# Editing a minibinder against bacterial ribosome-recycling factor

The target is bacterial ribosome-recycling factor: MNDDLKDILDDCEEQMGKAIESLKRDLSRIRTGRANLAVLDGIRVEYYGSMTPLNQVAALTVADARLITVKPWDKALLTAIEKSIVASDIGLTPNNDGEIIRLPVPPLTGERRKDLAKQVGKIAEEAKVKIRNSRRDANELLKDIEGMSEDDVKRAKDLVQTKTDGFVKKVDDLTAAKEKEIMEV

The starting binder is: MSKESMRKFYNRLENFSRPVLMHLMRIVLREKGEEEKLPEYENMTAEELIEEIRKKLKELEEKQ

Computed backbone of the complex, before any changes:
């Protein structure tokens, strides 16, 4: 494989992969009516003078569809964890019983469900735009590789298109899963 | 390779790896008739290459 061709194709796939990771991250921040540990990913707690990720100082469990439990390794952290959760503004009210913290996840209203579905649609479209831009960049760069015949360029563009289709399908699959979670059907 | 395509790259350069930035630098230098100067850029970082490519794309656009 031509070294320039390989570099362009690798870059294209890396960019598309980053679009998927950004999509996953954005979807994980959408709070639905179901318990999901990902809503806690950004929460940090001061532990021995260092801001430490919540999952490193507590066991995080989805106890049922609408309940997350947080059991710290050290009960002395309960108040600090509770404060960090409140400060994170994730929209969940912690219940601290002196042993564990419970985070009930309220069900969605119909109005909120519509709003979240619209957000999911926007996030999906942004990911697809990023994927299509990566395809366009690759196709343009492929035109200028020295030593490639028209047939070689066509085959390379077909490879790029196949990758594009695969990543678009991945967007559709991830989006459909999130939409199903929101709709509770 | 068209100048319109190179203009579209102007805002997307941070998306490319250093090897692809060097490929793009070769294209830009060829468009300016300066392809023999490519070795002058081989030791630049990706960030330095991005700034140089942007500068050269602006120069090409100004010659329309």

Every structure and every effect on binding here comes from a model's prediction of the interface, and none is measured.

## Step 1: F16Y/V20Y

From what the model says, F16Y/V20Y likely weakens binding severely. In the starting binder, loop residue F16 rests against target D137 and L141, while V20 on helix 2 sits against target D7, I8 and D11. The variant has no reliable placement. Crowding at 20 or a poorly accommodated hydroxyl at 16 could be responsible.

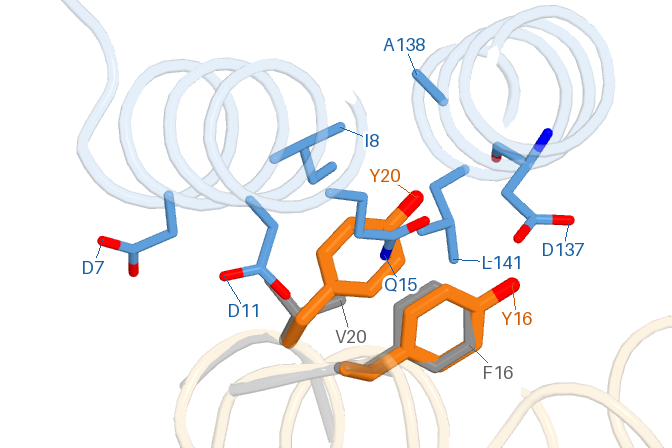
F16Y/V20Y laid onto the earlier pose near target I8, D11, D137 and L141, with old side chains gray, new ones orange and target residues blue. These views use one predicted model apiece and draw its polar contacts as dashes; the discussion ignores those that don't recur across predictions.

## Step 2: M1F/V20E

With M1F/V20E in place, the binder is predicted to fall far short of the starting design. Binder M1 originally touches target D144, but the new contacts are too uncertain to read. I suspect V20E, which would put a carboxylate beside target D7 and D11, although M1F cannot be cleared.

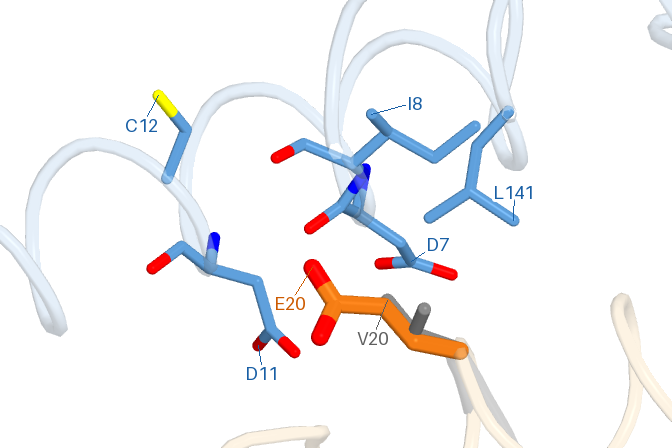
V20E superimposed on the earlier pose, with target D7, I8, D11 and L141.

## Step 3: V20I/H23I

Predicted binding with V20I/H23I stays about where it was, so neither edit is kept. Isoleucine at 20, branched and nonpolar like valine, keeps the same partners. Binder position 23 leaves target L141 and I145, giving up a hydrogen bond to the L141 backbone, and settles against target D4 and I8. Binder L24 picks up target L141 as binder F16 loses it, so the exchanges may roughly cancel.

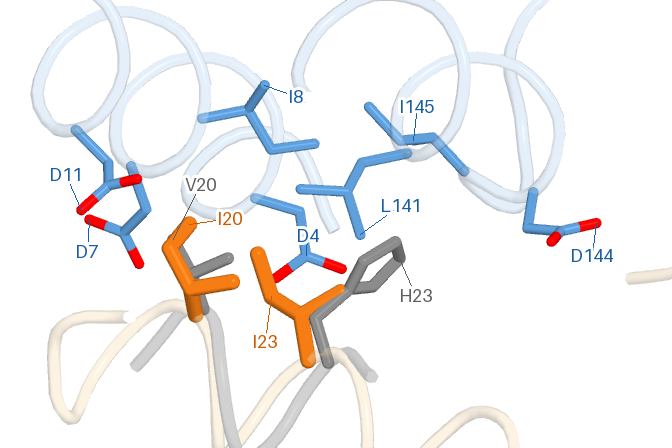
V20I/H23I among target D4, D7, I8, D11, L141 and I145.

## Step 4: R26K

According to the model, R26K likely has little effect on binding, and the starting design stands. At this position on binder helix 2, arginine and lysine both form a salt bridge with target D4. Either way of presenting a positive charge seems to serve.

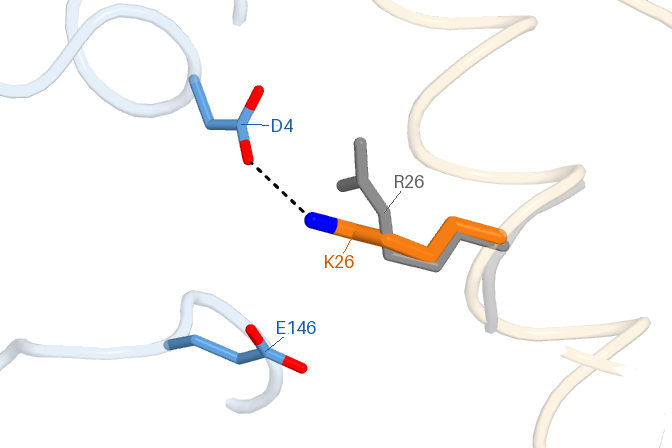
R26K with target D4 and E146.

## Step 5: K8Y/R26K

With K8Y/R26K, the modelled binder appears to outbind the starting design, and both edits carry forward. K8 on binder helix 1 has no steady partner, whereas tyrosine lies along target R136, D137 and E140 and hydrogen-bonds to both the side chain and backbone of D137. Binder K26 keeps its salt bridge, V20 and L24 reach target L141, and binder H23 gains a hydrogen bond to target D4. Since R26K alone is neutral, the tyrosine probably supplies the gain.

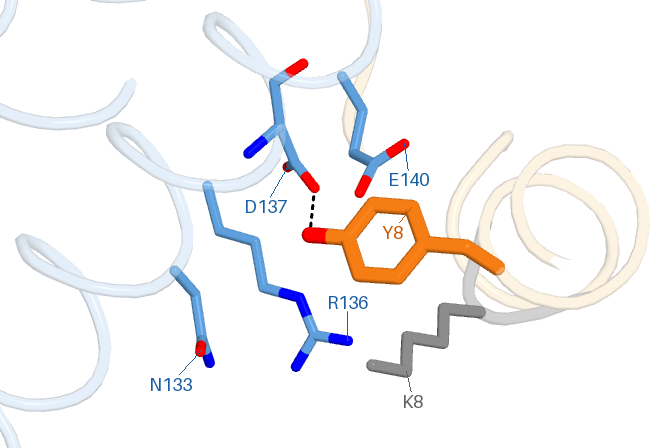
K8Y beside target N133, R136, D137 and E140.

## Step 6: F16V

What happens to predicted binding with F16V is that it drops below the best design so far. The phenylalanine in the binder's loop reaches target D137 and L141, but valine only grazes target D11 and Q15. Binder Y8 and N15 also lose backbone-mediated hydrogen bonds. Valine is probably too short to fill this space, and F16 stays.

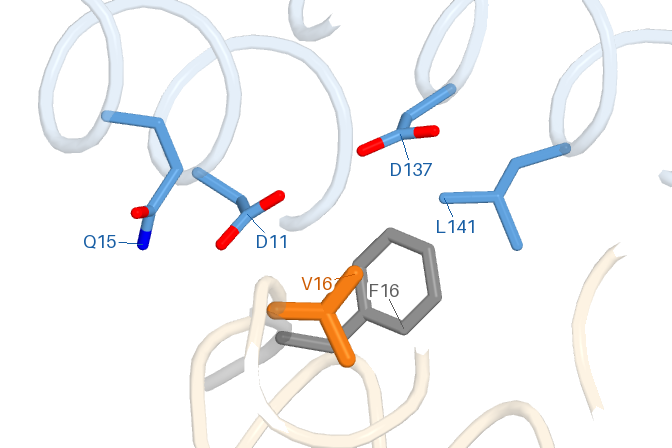
F16V with target D11, Q15, D137 and L141.

## Step 7: R12Q

The model suggests that R12Q greatly diminishes binding. R12 on binder helix 1 forms a salt bridge with target D137, and with glutamine there the complex has no dependable arrangement. An amide can donate hydrogen bonds but carries no charge, so the lost ion pair is a plausible cause.

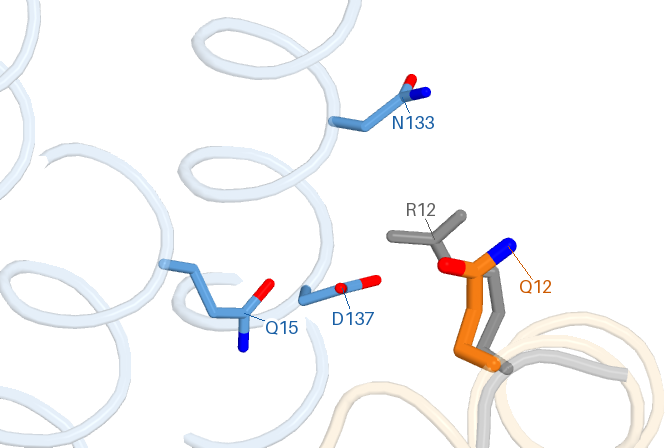
R12Q overlaid on the earlier pose, near target Q15, N133 and D137.

## Step 8: F9Y/R12Y

Carrying F9Y/R12Y, the binder is expected to trail the best design so far by a wide margin. Binder F9 normally leans on target E140 and L141. The variant adds a hydroxyl to that ring and removes the charge facing target D137. Its placement is uncertain, and either edit could contribute.

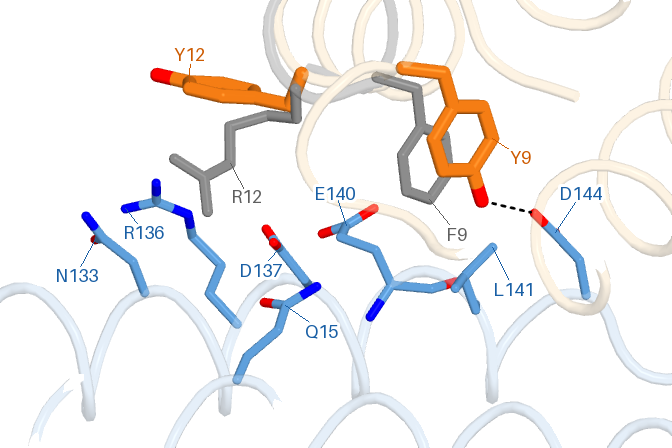
F9Y/R12Y with target D137, E140 and L141.

## Step 9: R12N

Computed binding goes down with R12N, though less steeply than with glutamine. Asparagine is short and neutral, so it cannot replace the salt bridge to target D137. The model cannot place this variant with confidence, which leaves the milder penalty unexplained.

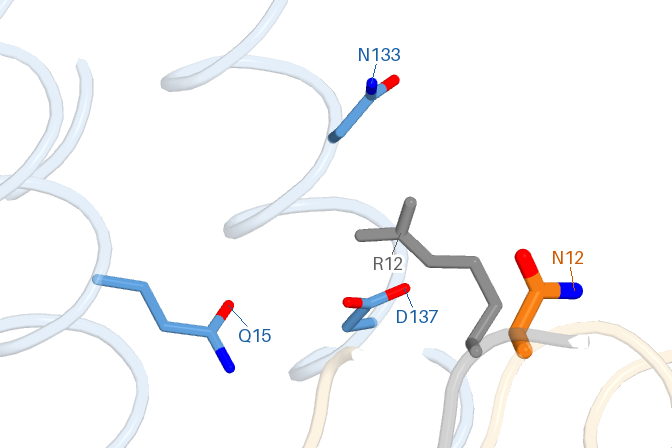
R12N near target Q15, N133 and D137.

## Step 10: R12L

Going by the model, R12L likely weakens binding sharply. Leucine might mimic the aliphatic stem of the binder's arginine, but it offers nothing to the carboxylate of target D137, and no convincing complex emerges. Nonpolar bulk apparently cannot stand in for the charged tip.

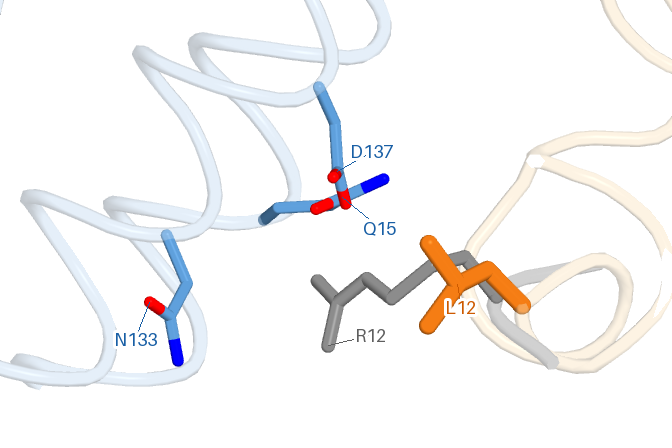
R12L alongside target Q15, N133 and D137.

## Step 11: R12K/F16Y

With R12K/F16Y in place, the binder is predicted to fall far below the best design so far. Both edits look conservative, yet the contacts with target D137 and L141 give way to an unreliable pose. Lysine keeps the charge but lacks arginine's flat array of hydrogen-bond donors. F16Y also features in the large loss of step 1, however, so lysine alone may not be at fault.

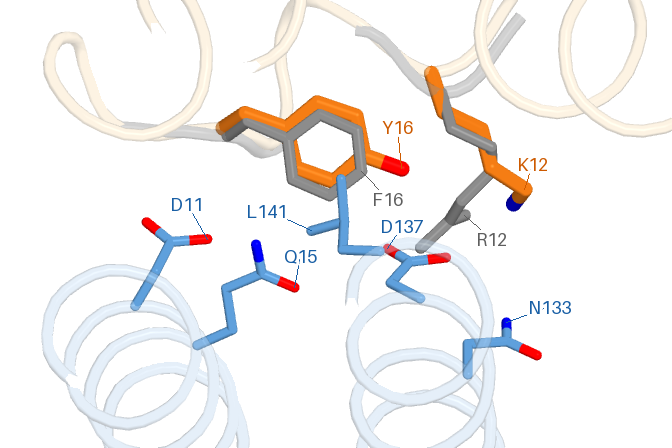
R12K/F16Y among target D11, Q15, D137 and L141.

## Step 12: Y8S/N15H

Modelled binding with Y8S/N15H more or less stays put, and the pair is not adopted. Serine gives up the ring's packing but hydrogen-bonds to target R136 and D137. Binder H15 retains the backbone hydrogen bond with target Q15 and adds packing against it. Tyrosine and serine share a hydrogen bond to target D137, which may be what matters at position 8, though the histidine could be masking a loss.

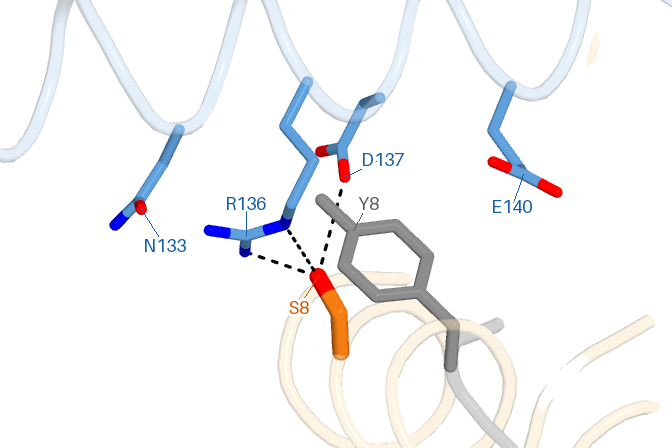
Y8S beside target N133, R136, D137 and E140.

## Step 13: R7K/H23W

From what the model says, R7K/H23W likely enhances binding, and this becomes the best design so far. Binder H23 touches target D4 and I145 and hydrogen-bonds to D4. Tryptophan preserves all of that and extends over target I8, L141 and D144, while binder M1 gains contact with target D144. Neither residue at binder position 7 engages the target steadily. Covering more nonpolar surface at 23 is thus the likelier explanation, but the edits are not tested separately.

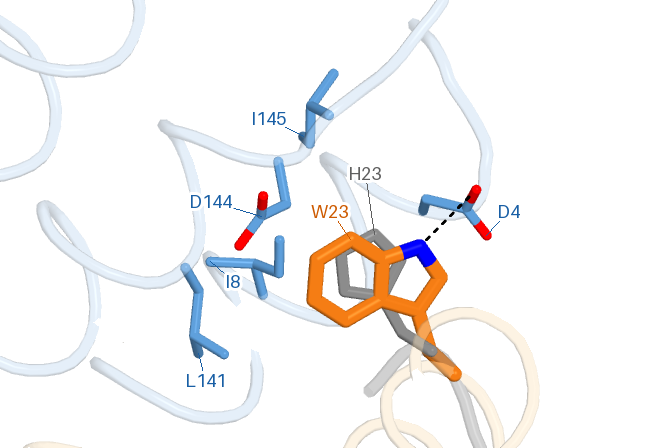
H23W with target D4, I8, L141, D144 and I145.

## Step 14: R12N/P19R

With R12N/P19R, the modelled binder appears to underperform the best design so far. On binder helix 2, R19 keeps proline's contact with target D7 and adds a salt bridge to it. Binder N12, however, has no lasting partner, although binder N15 now hydrogen-bonds to target D137. Given step 9, the new ion pair seems unable to make up for the one lost at 12.

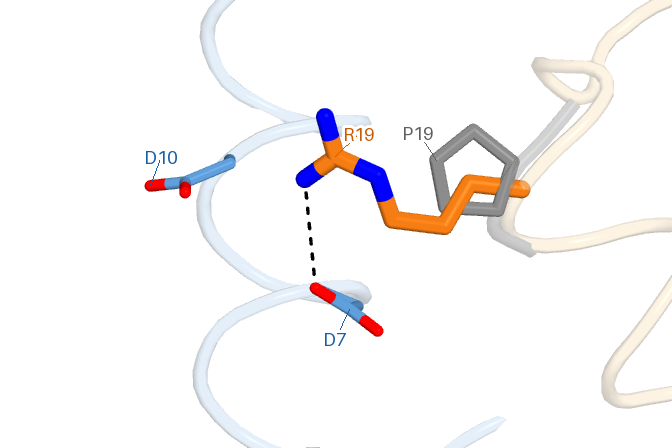
P19R near target D7 and D10.

## Step 15: E4H/F9A

What happens to computed binding with E4H/F9A is that it falls. Binder E4 only brushes target E140, whereas histidine lies against it and forms a hydrogen bond. Alanine at 9 loses the ring's hold on target E140 and L141, and binder S5 loses its hydrogen bond to target E140. The missing ring probably outweighs anything histidine adds, though the pair leaves that open.

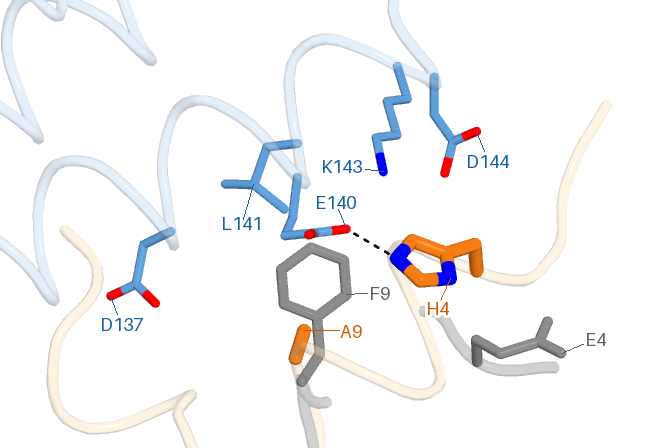
E4H/F9A with target D137, E140, L141 and D144.

## Step 16: W23I

The model indicates that W23I likely strengthens binding, and the edit is kept. Isoleucine touches only target D4 and I8, dropping tryptophan's hydrogen bond and its reach to target L141, D144 and I145. Binder M1 lets go of target D144, while binder R30 gains a hydrogen bond to that residue's backbone and rests against target E146. The contacts at 23 do not explain the gain by themselves. Perhaps the smaller side chain lets helix 2 seat better.

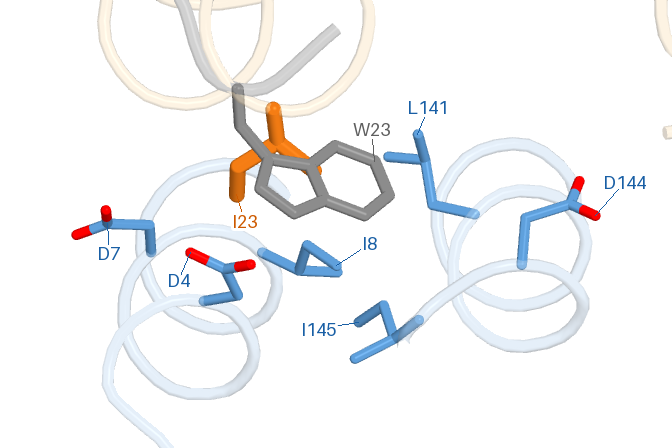
W23I among target D4, I8, L141, D144 and I145.

## Step 17: V20Y/L24W

With V20Y/L24W in place, the binder is predicted to bind far more weakly than the best design so far. Binder V20 fits against target D7, D11 and L141, and binder L24 just skims that leucine. Enlarging both leaves no trustworthy pose. Overpacking is a reasonable guess, as in step 1, although V20Y is never tried alone.

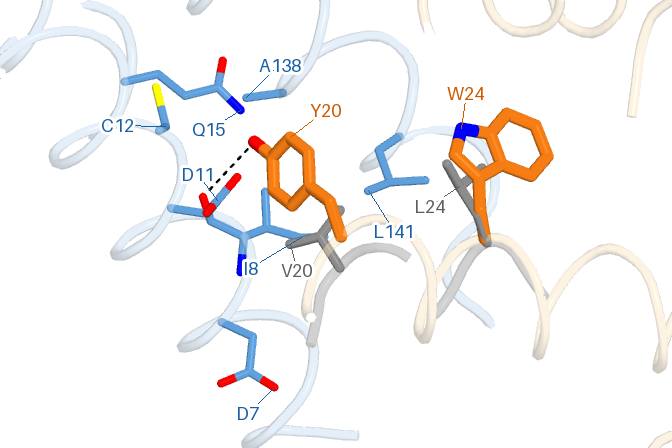
V20Y/L24W laid onto the earlier pose, with target D7, I8, D11 and L141.

## What this target wants from a binder

The best design overall comes from step 16. It carries R7K/K8Y/H23I/R26K, has a confidently modelled interface and is predicted to bind far better than the start.

Its sequence is: MSKESMKYFYNRLENFSRPVLMILMKIVLREKGEEEKLPEYENMTAEELIEEIRKKLKELEEKQ

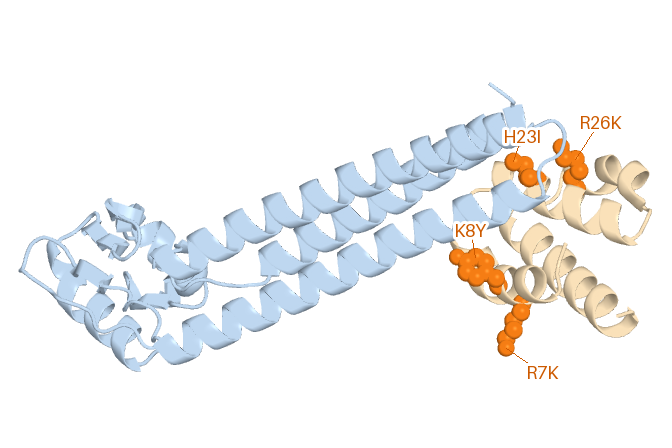
The whole final complex, with the target pale blue, the binder pale orange and side chains that differ from the start as orange spheres.

The predictions favor a binder that meets this acidic, helical surface with positive charges and hydrogen-bond donors while covering target I8 and L141 with nonpolar side chains. On binder helix 1, they favor arginine at 12, paired with target D137, since every variant that replaces it fares worse. Position 8 suits tyrosine, which hydrogen-bonds to the same aspartate, though serine is tolerated alongside N15H. Phenylalanine is preferred at 16 and probably at 9, both against target L141.

On binder helix 2, the predictions favor compact, branched side chains: valine at 20 and isoleucine at 23. The benefit of that isoleucine may depend on its surroundings, since V20I/H23I is neutral in the starting design. Position 26 accepts lysine or arginine opposite target D4. Binder S5, S17 and R30 make polar contacts with target E140, D11 and E146 respectively, but are untested by edits.

The predictions argue against removing the binder's charge at 12 or shrinking F16. Less directly, because the evidence comes from paired edits, they also disfavor tyrosine at 16, alanine at 9, and a bulky or acidic residue at 20.